Substitutions in a nanobody against a bacterial methyltransferase domain protein

The target was a bacterial methylated-DNA-[protein]-cysteine S-methyltransferase DNA binding domain-containing protein.

Target sequence: MNDFFEQVYAIVGKIPYGKVVSYGEISWMLGRPRSAREVGRAMRFCPEKLPCHRVVRADGSITGDSHAEVRKILLENEGITFLPGGRVDMKTHRWSG

Starting nanobody, numbered sequentially along the chain: QVQLVESGGGLVQAGASLRLSCAASGSILEYITYDIGWYRQAPGKQRELVAAIGMTTDRTNYADSVKGRFTISRDRAKNMVYLQMNSLKPEDTAVYYCNFDIGDPEDSYESWGQGTQVTVSS

In silico complex, binder last:
Amino acid sequence: MNDFFEQVYAIVGKIPYGKVVSYGEISWMLGRPRSAREVGRAMRFCPEKLPCHRVVRADGSITGDSHAEVRKILLENEGITFLPGGRVDMKTHRWSG
Amino acid sequence: QVQLVESGGGLVQAGASLRLSCAASGSILEYITYDIGWYRQAPGKQRELVAAIGMTTDRTNYADSVKGRFTISRDRAKNMVYLQMNSLKPEDTAVYYCNFDIGDPEDSYESWGQGTQVTVSS
Repeated sequence: MNDFFEQVYAIVGKIPYGKVVSYGEISWMLGRPRSAREVGRAMRFCPEKLPCHRVVRADGSITGDSHAEVRKILLENEGITFLPGGRVDMKTHRWSG
Repeated sequence: QVQLVESGGGLVQAGASLRLSCAASGSILEYITYDIGWYRQAPGKQRELVAAIGMTTDRTNYADSVKGRFTISRDRAKNMVYLQMNSLKPEDTAVYYCNFDIGDPEDSYESWGQGTQVTVSS
């Protein structure tokens, strides 16, 4: 686990209930703009104790892996609304930090 | 599609100032989160990020080589991004490009203009 990954997880742990943030916005919060790919790498190993489901793609879509439906349910349980086409309503639910 | 047009380059003496402009048009407003950055490329070198501004968060970031001399800013009403370049040095000589990026871990949607030449003579 490298220092960058730990910095990503620190941000993830601060995302409030009912809010989301994009991978790119996390890279900006860390002072490393345009590092969304590296944030994505860190998120593959996101500790289960953290609200990893609150990190979404820039367009509000949920990364499509075997756990994508579980993440959607977790977000819905927090009151997060989805637009037609299955994307999070980022205008309403984005956390600005 | 997002279209970006750079302008404002030229030939100047060391110590002078220039202001570059990046006009953005097309579908850029369809993106909720994105940034616009200025890159530069000197002959025989790779493009390097000079400055970036987050279009939804107003965060800025600068390369160490330009901190304190360059300022990135924007006019949201006109969809313009500016790079104010002060205290120019010969090593700032390059073609300057503005670039749009959506900050996605899997998709690299980028749009580049043709660039504007900045030449700083000693």

Every structure and binding outcome here was computed rather than measured.

Step 1 combined T33K in CDR1 with G54R in CDR2. The binder's T33 had rested against target E25, while G54 only grazed target W28. After these substitutions, the binder was predicted to hold the target more loosely than the starting design did. No reliable pose emerged, and the pair was dropped. Two long, positive side chains may have been hard to fit where small ones had been.

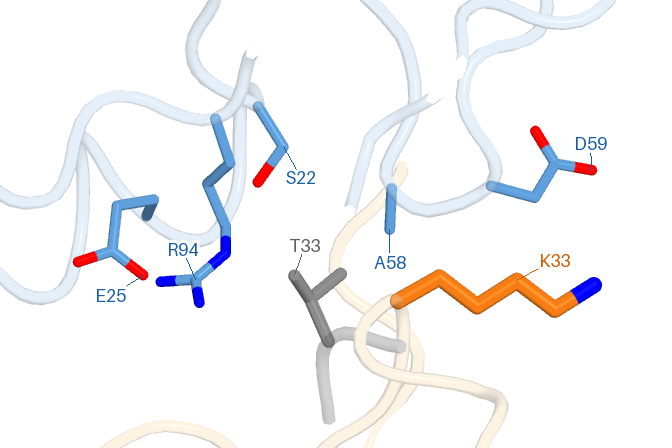
T33K beside target S22, E25, A58, D59 and R94, with the old side chain gray, the new one orange and target residues blue. Dashes in these pictures mark polar contacts in a single prediction; the discussion ignores those that don't recur across predictions.

Step 2 paired I32P in CDR1 with A52V in CDR2. I32 had leaned on target M90, and A52 on target W28. Computed against the starting design, the outcome was positive for binding, and this became the working design. P32 lay in light contact with target A58 and D59, while V52 reached target P33 and R34 as well as W28. The backbone of binder D35 gained a hydrogen bond to target R34, and binder R59 formed a salt bridge with target E25, though some packing was lost elsewhere. A stiffer CDR1 or broader nonpolar contact could have helped, but neither substitution was isolated.

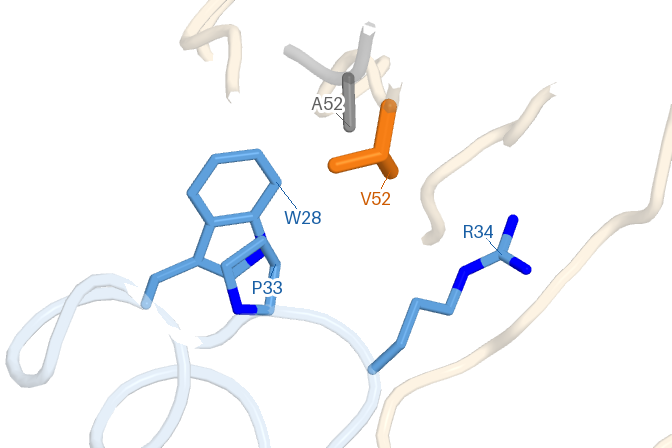
A52V with target W28, P33 and R34.

Step 3 made I53A in CDR2 and P105V in CDR3. I53 had only brushed target W28, whereas P105 lay against target Y23. The binder carrying both was predicted to underperform the working design by a wide margin. It could not be placed on the target with confidence and was set aside. Removing isoleucine's bulk and proline's rigidity may have unsettled both loops.

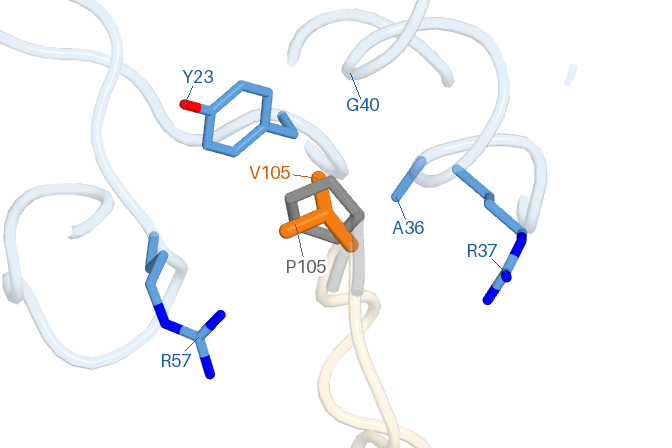
P105V with target Y23, A36, R37, G40 and R57.

Step 4 tried P105V alone, again replacing the ring that met target Y23. The expected result was a loss in affinity relative to the working design, so proline stayed. V105 still met Y23, but binder D104 came close to the like-charged target D59, and the backbones of binder D35 and N99 lost their hydrogen bonds to target R34. Proline probably helped shape CDR3. The larger drop in step 3 suggested that I53A had added harm of its own.

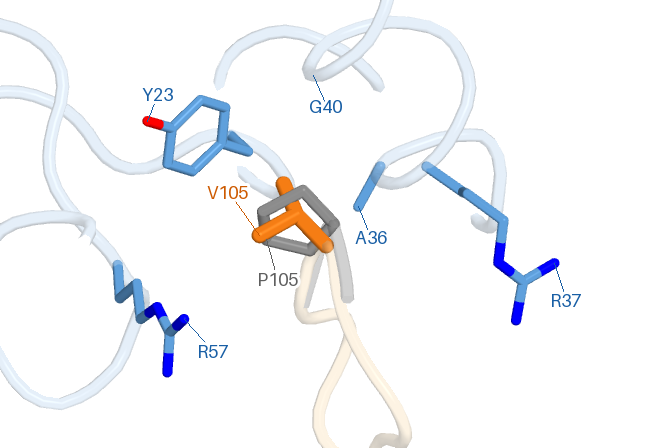
P105V among target Y23, A36, R37, G40 and R57.

Step 5 introduced N99Q in CDR3, where the asparagine's backbone had hydrogen-bonded to target R34. As far as predicted binding went, the substitution was detrimental, and it was not kept. Q99 made a hydrogen bond to R34, but binder D35 lost its salt bridge, packing and backbone hydrogen bond with that arginine. The longer amide may have drawn R34 away from its acidic partner.

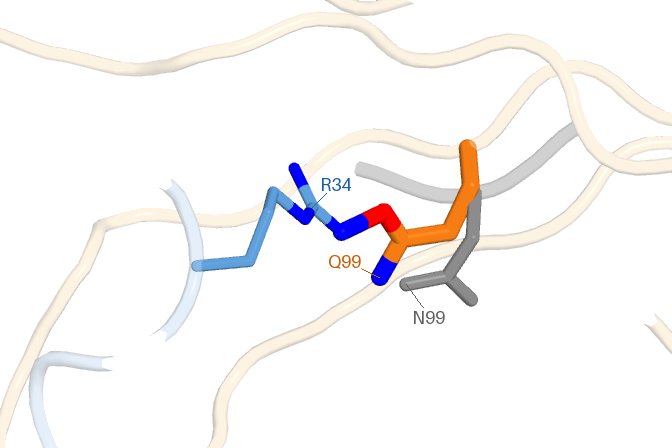
N99Q with target R34.

Step 6 combined T33S in CDR1 with I102R in CDR3. Both old residues had marginal contact with target A58, and T33 also with target R94. In predicted standing, the pair roughly matched the working design, which stayed unchanged. S33 and R102 still only skimmed A58, which may explain the small effect. Binder E106 took over from D107 in a salt bridge to target R57, and binder N61 lost its hydrogen bond to the backbone of target G31.

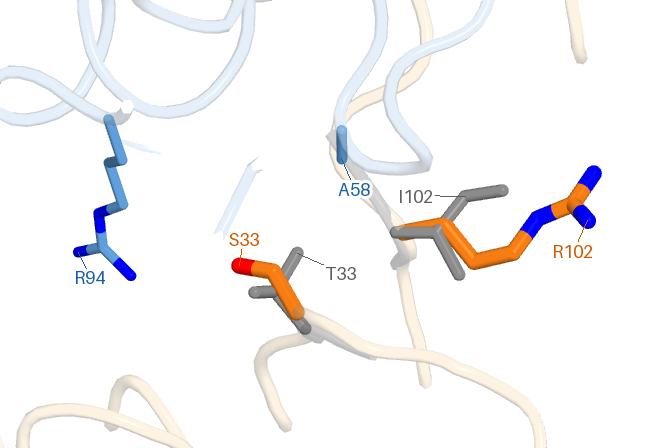
I102R and T33S with target A58 and R94.

Step 7 made T33P and V52A. T33 had sat at the edge of target A58 and R94, and V52 against target W28, P33 and R34. Afterward the modelled binder held on far more loosely than the working design, and both were discarded. There was no dependable pose to inspect. A second proline directly after binder P32 may have distorted CDR1, but this step could not separate that from the smaller side chain at 52.

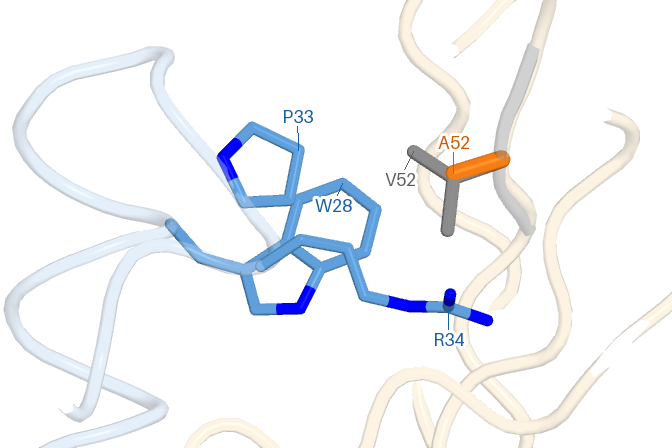
V52A with target W28, P33 and R34, the variant laid onto the earlier design's pose.

Step 8 joined R59M in CDR2 with N99E in CDR3. R59 had paired with target E25 and lain on target W28, while the N99 backbone bonded to target R34. The computed outcome against the working design was negative for binding, and neither was retained. M59 kept the W28 contact but lost the salt bridge. E99 kept its backbone bond and added a salt bridge to R34, while binder D35 lost its backbone bond there. The new charge pair apparently did not make up for the losses.

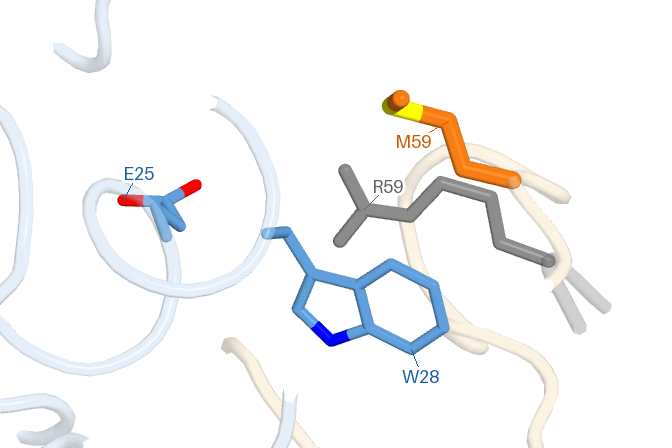
R59M with target E25 and W28.

Step 9 tested D35Y in CDR1. The aspartate had packed against and hydrogen-bonded to target W28 and R34, and formed a salt bridge with R34. The binder carrying tyrosine was predicted to fall far short of the working design, so D35 remained. No trustworthy pose was found. Losing the negative charge and forcing a large ring between two bulky target residues were both plausible causes.

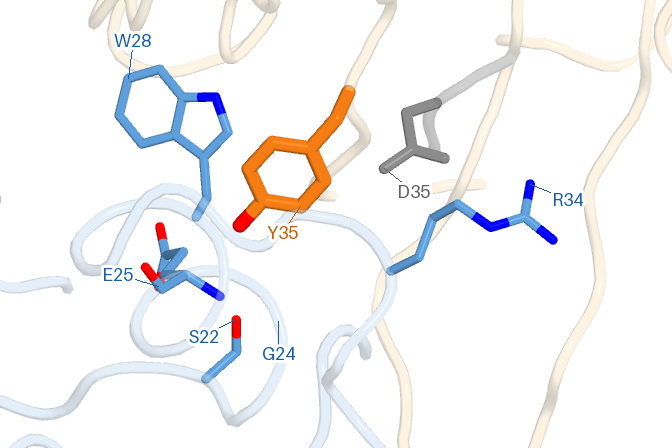
D35Y with target S22, G24, E25, W28 and R34.

Step 10 placed G37D in CDR1, at a glycine in slight contact with target R34. The binder was expected to show a large loss in affinity relative to the working design, and glycine was kept. The variant's placement was uncertain. An acid near arginine can be attractive, but there may have been no room for a side chain here.

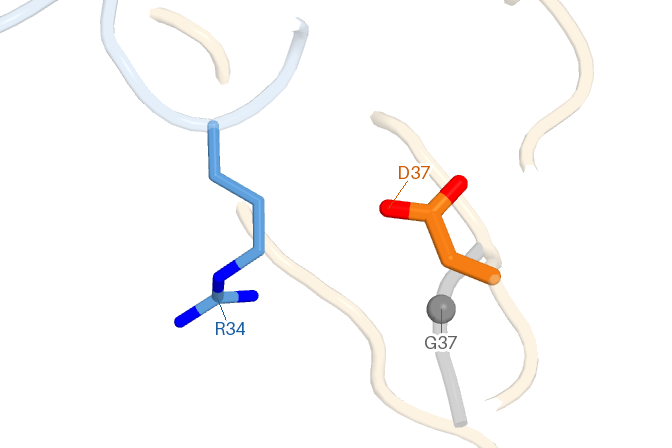
G37D with target R34.

Step 11 combined G54L in CDR2 with G103N in CDR3. G54 had scarcely reached target W28, and G103 shared a backbone-to-backbone hydrogen bond with target G24. For predicted binding, the pair was beneficial, and both entered the working design. L54 settled against target E25 and W28. N103 hydrogen-bonded to target S27 and the backbone of S35 and A36, and lay along R34. In CDR1, P32 gained packing with target M90 and a backbone hydrogen bond to target R94, and T33 closed onto target A58. Filling space at the two glycines apparently outweighed the loss of polar contacts from binder R59, N61 and D107, though each substitution's share was unknown.

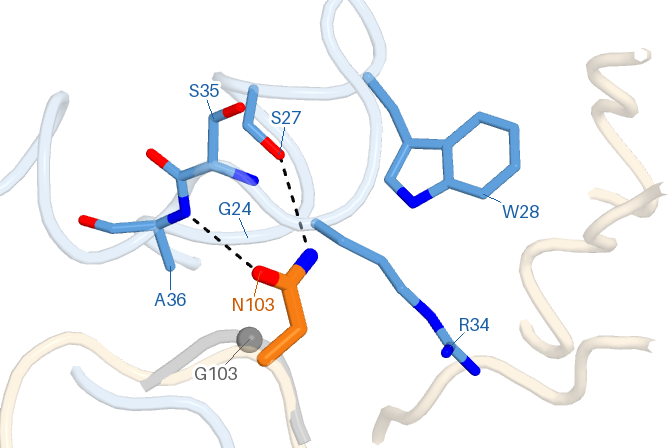
G103N with target G24, S27, W28, R34, S35 and A36.

Step 12 made L54F and N99A. L54 had covered target E25 and W28, and N99 had hydrogen-bonded to target R34. The pair's predicted standing was far below the working design, and it was dropped. F54 touched the same residues as leucine, but A99 had no stable target contact. Binder P32 and T56 lost hydrogen bonds to target R94 and E25, respectively, and binder T33 eased off target A58. The missing amide, displacement by the larger ring, or both could have been responsible.

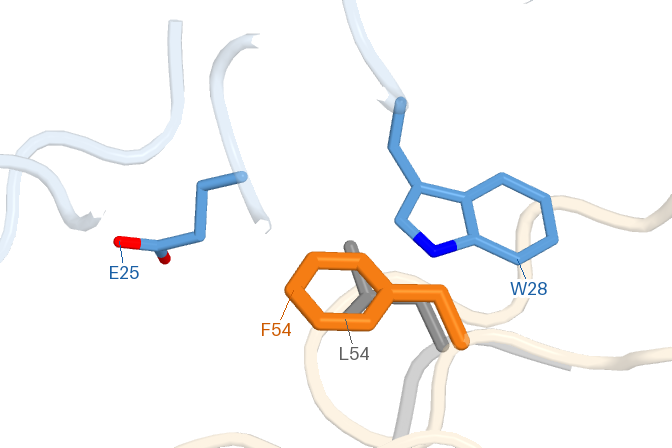
L54F with target E25 and W28.

Step 13 tried T60I in CDR2, at the fringe of target W28. After this substitution, the binder was predicted to grip less tightly than the working design, so threonine stayed. I60 remained peripheral, and its own contacts did not explain the result. The effect may have been indirect: binder R59 regained its salt bridge to target E25, but P32 lost its contacts with target M90 and R94, and D35 its hydrogen bond to target W28.

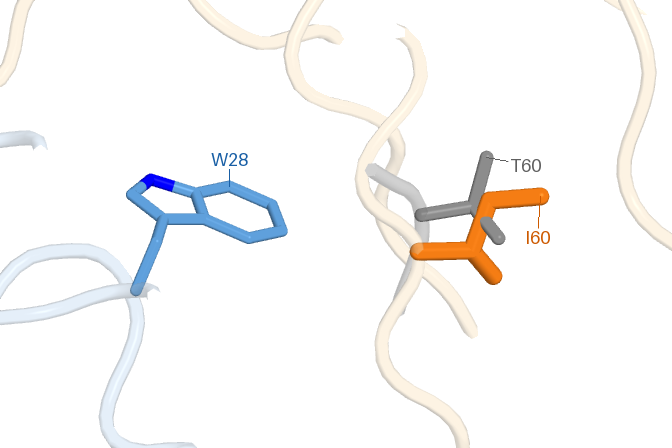
T60I with target W28.

Step 14 made D35G, removing the side chain that engaged target W28 and paired with target R34. Computed against the working design, the outcome was strongly negative for binding, and the variant was discarded. It had no convincing pose. Since glycine and tyrosine both fared badly, aspartate's charge and hydrogen bonding probably mattered beyond its size.

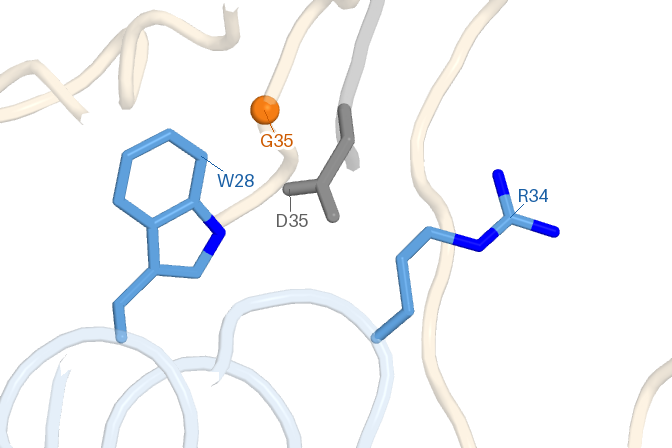
D35G with target W28 and R34.

Step 15 introduced F100D in CDR3, where phenylalanine had made only glancing contact with target R34. The binder carrying it greatly underperformed the working design in predicted binding and was not kept. No pose was reliable, and so slight a contact did not explain the loss. The aromatic ring may have supported the binder's own fold.

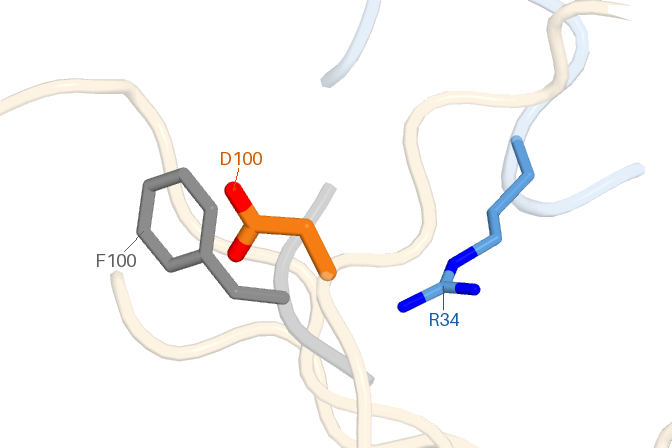
F100D with target R34, the variant laid onto the earlier design's pose.

Step 16 paired D35I with D104Q. D35 had held target W28 and R34. In CDR3, D104 had lain against target R57 and A58, with a salt bridge to the first and a hydrogen bond to the backbone of the second. The prediction was a large loss in affinity relative to the working design, and both aspartates stayed. The variant could not be positioned with confidence. Each substitution removed an arginine's acidic partner, but the earlier results at 35 suggested that D35I alone might have sufficed.

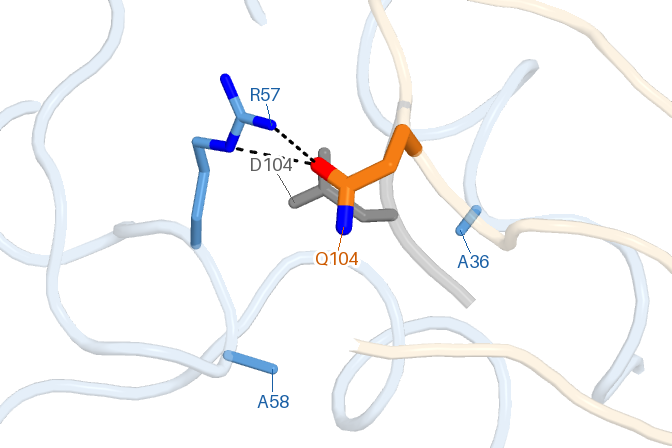
D104Q with target A36, R57 and A58.

Step 17 tested V52A alone, trimming the valine that met target W28, P33 and R34. As far as modelled binding went, this was beneficial, and it was adopted into the working design. A52 touched only W28, so its contacts did not explain the gain, though a smaller residue may have let its neighbors settle better. In hindsight, this pointed to I32P as the help in step 2 and T33P as the harm in step 7, although the surrounding sequence had since changed.

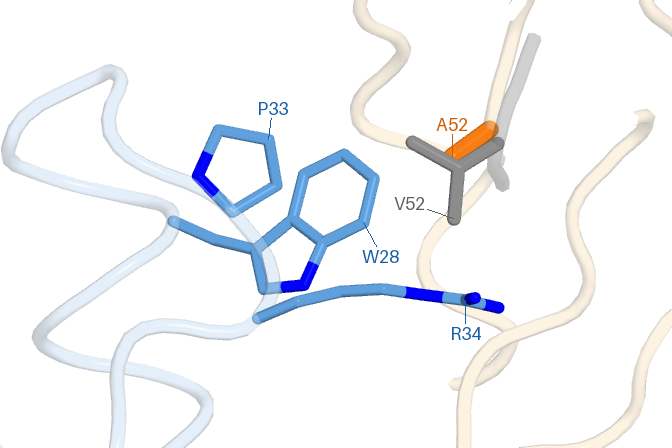
V52A with target W28, P33 and R34.

The best design overall came from step 17 and differed from the start by I32P, G54L and G103N. It was predicted to bind far better than the starting nanobody, with a confidently modelled interface.

Final sequence: QVQLVESGGGLVQAGASLRLSCAASGSILEYPTYDIGWYRQAPGKQRELVAAILMTTDRTNYADSVKGRFTISRDRAKNMVYLQMNSLKPEDTAVYYCNFDINDPEDSYESWGQGTQVTVSS

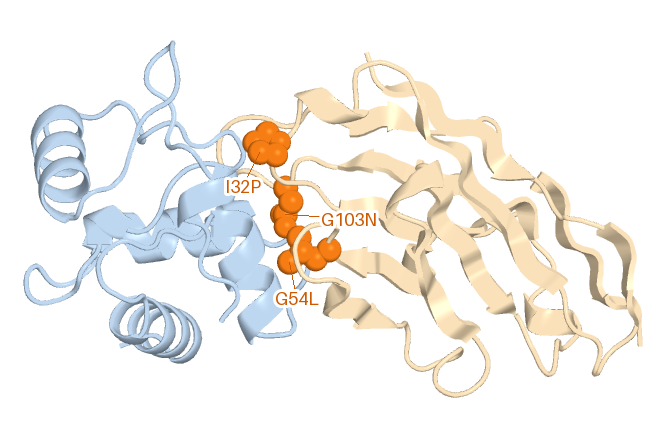
The whole final complex, with the target pale blue, the binder pale orange and the side chains that differ from the start as orange spheres.

Overall, the predictions favored a binder built around target W28 and R34. Aspartate at binder position 35 engaged both, and every variant that replaced it fared far worse. Binder Y39, N99 and D101 added polar contacts to R34, while asparagine at 103 reached target S27 and the nearby backbone. Against W28, the favored pairing was a small alanine at 52 and a medium-sized leucine at 54, supported by binder R59 and N61. Proline suited binder position 32, near target D59 and R94, and position 105, against target Y23. The acidic binder residues D104 and E106 met target R57, though neither was tested alone.

The predictions argued against placing aspartate at binder position 37 or 100, lengthening N99 to glutamine, and making T60I or P105V. Lysine or proline at 33, alanine at 53, arginine or phenylalanine at 54, methionine at 59, and glutamate or alanine at 99 appeared only in losing pairs, so the case against each was less certain.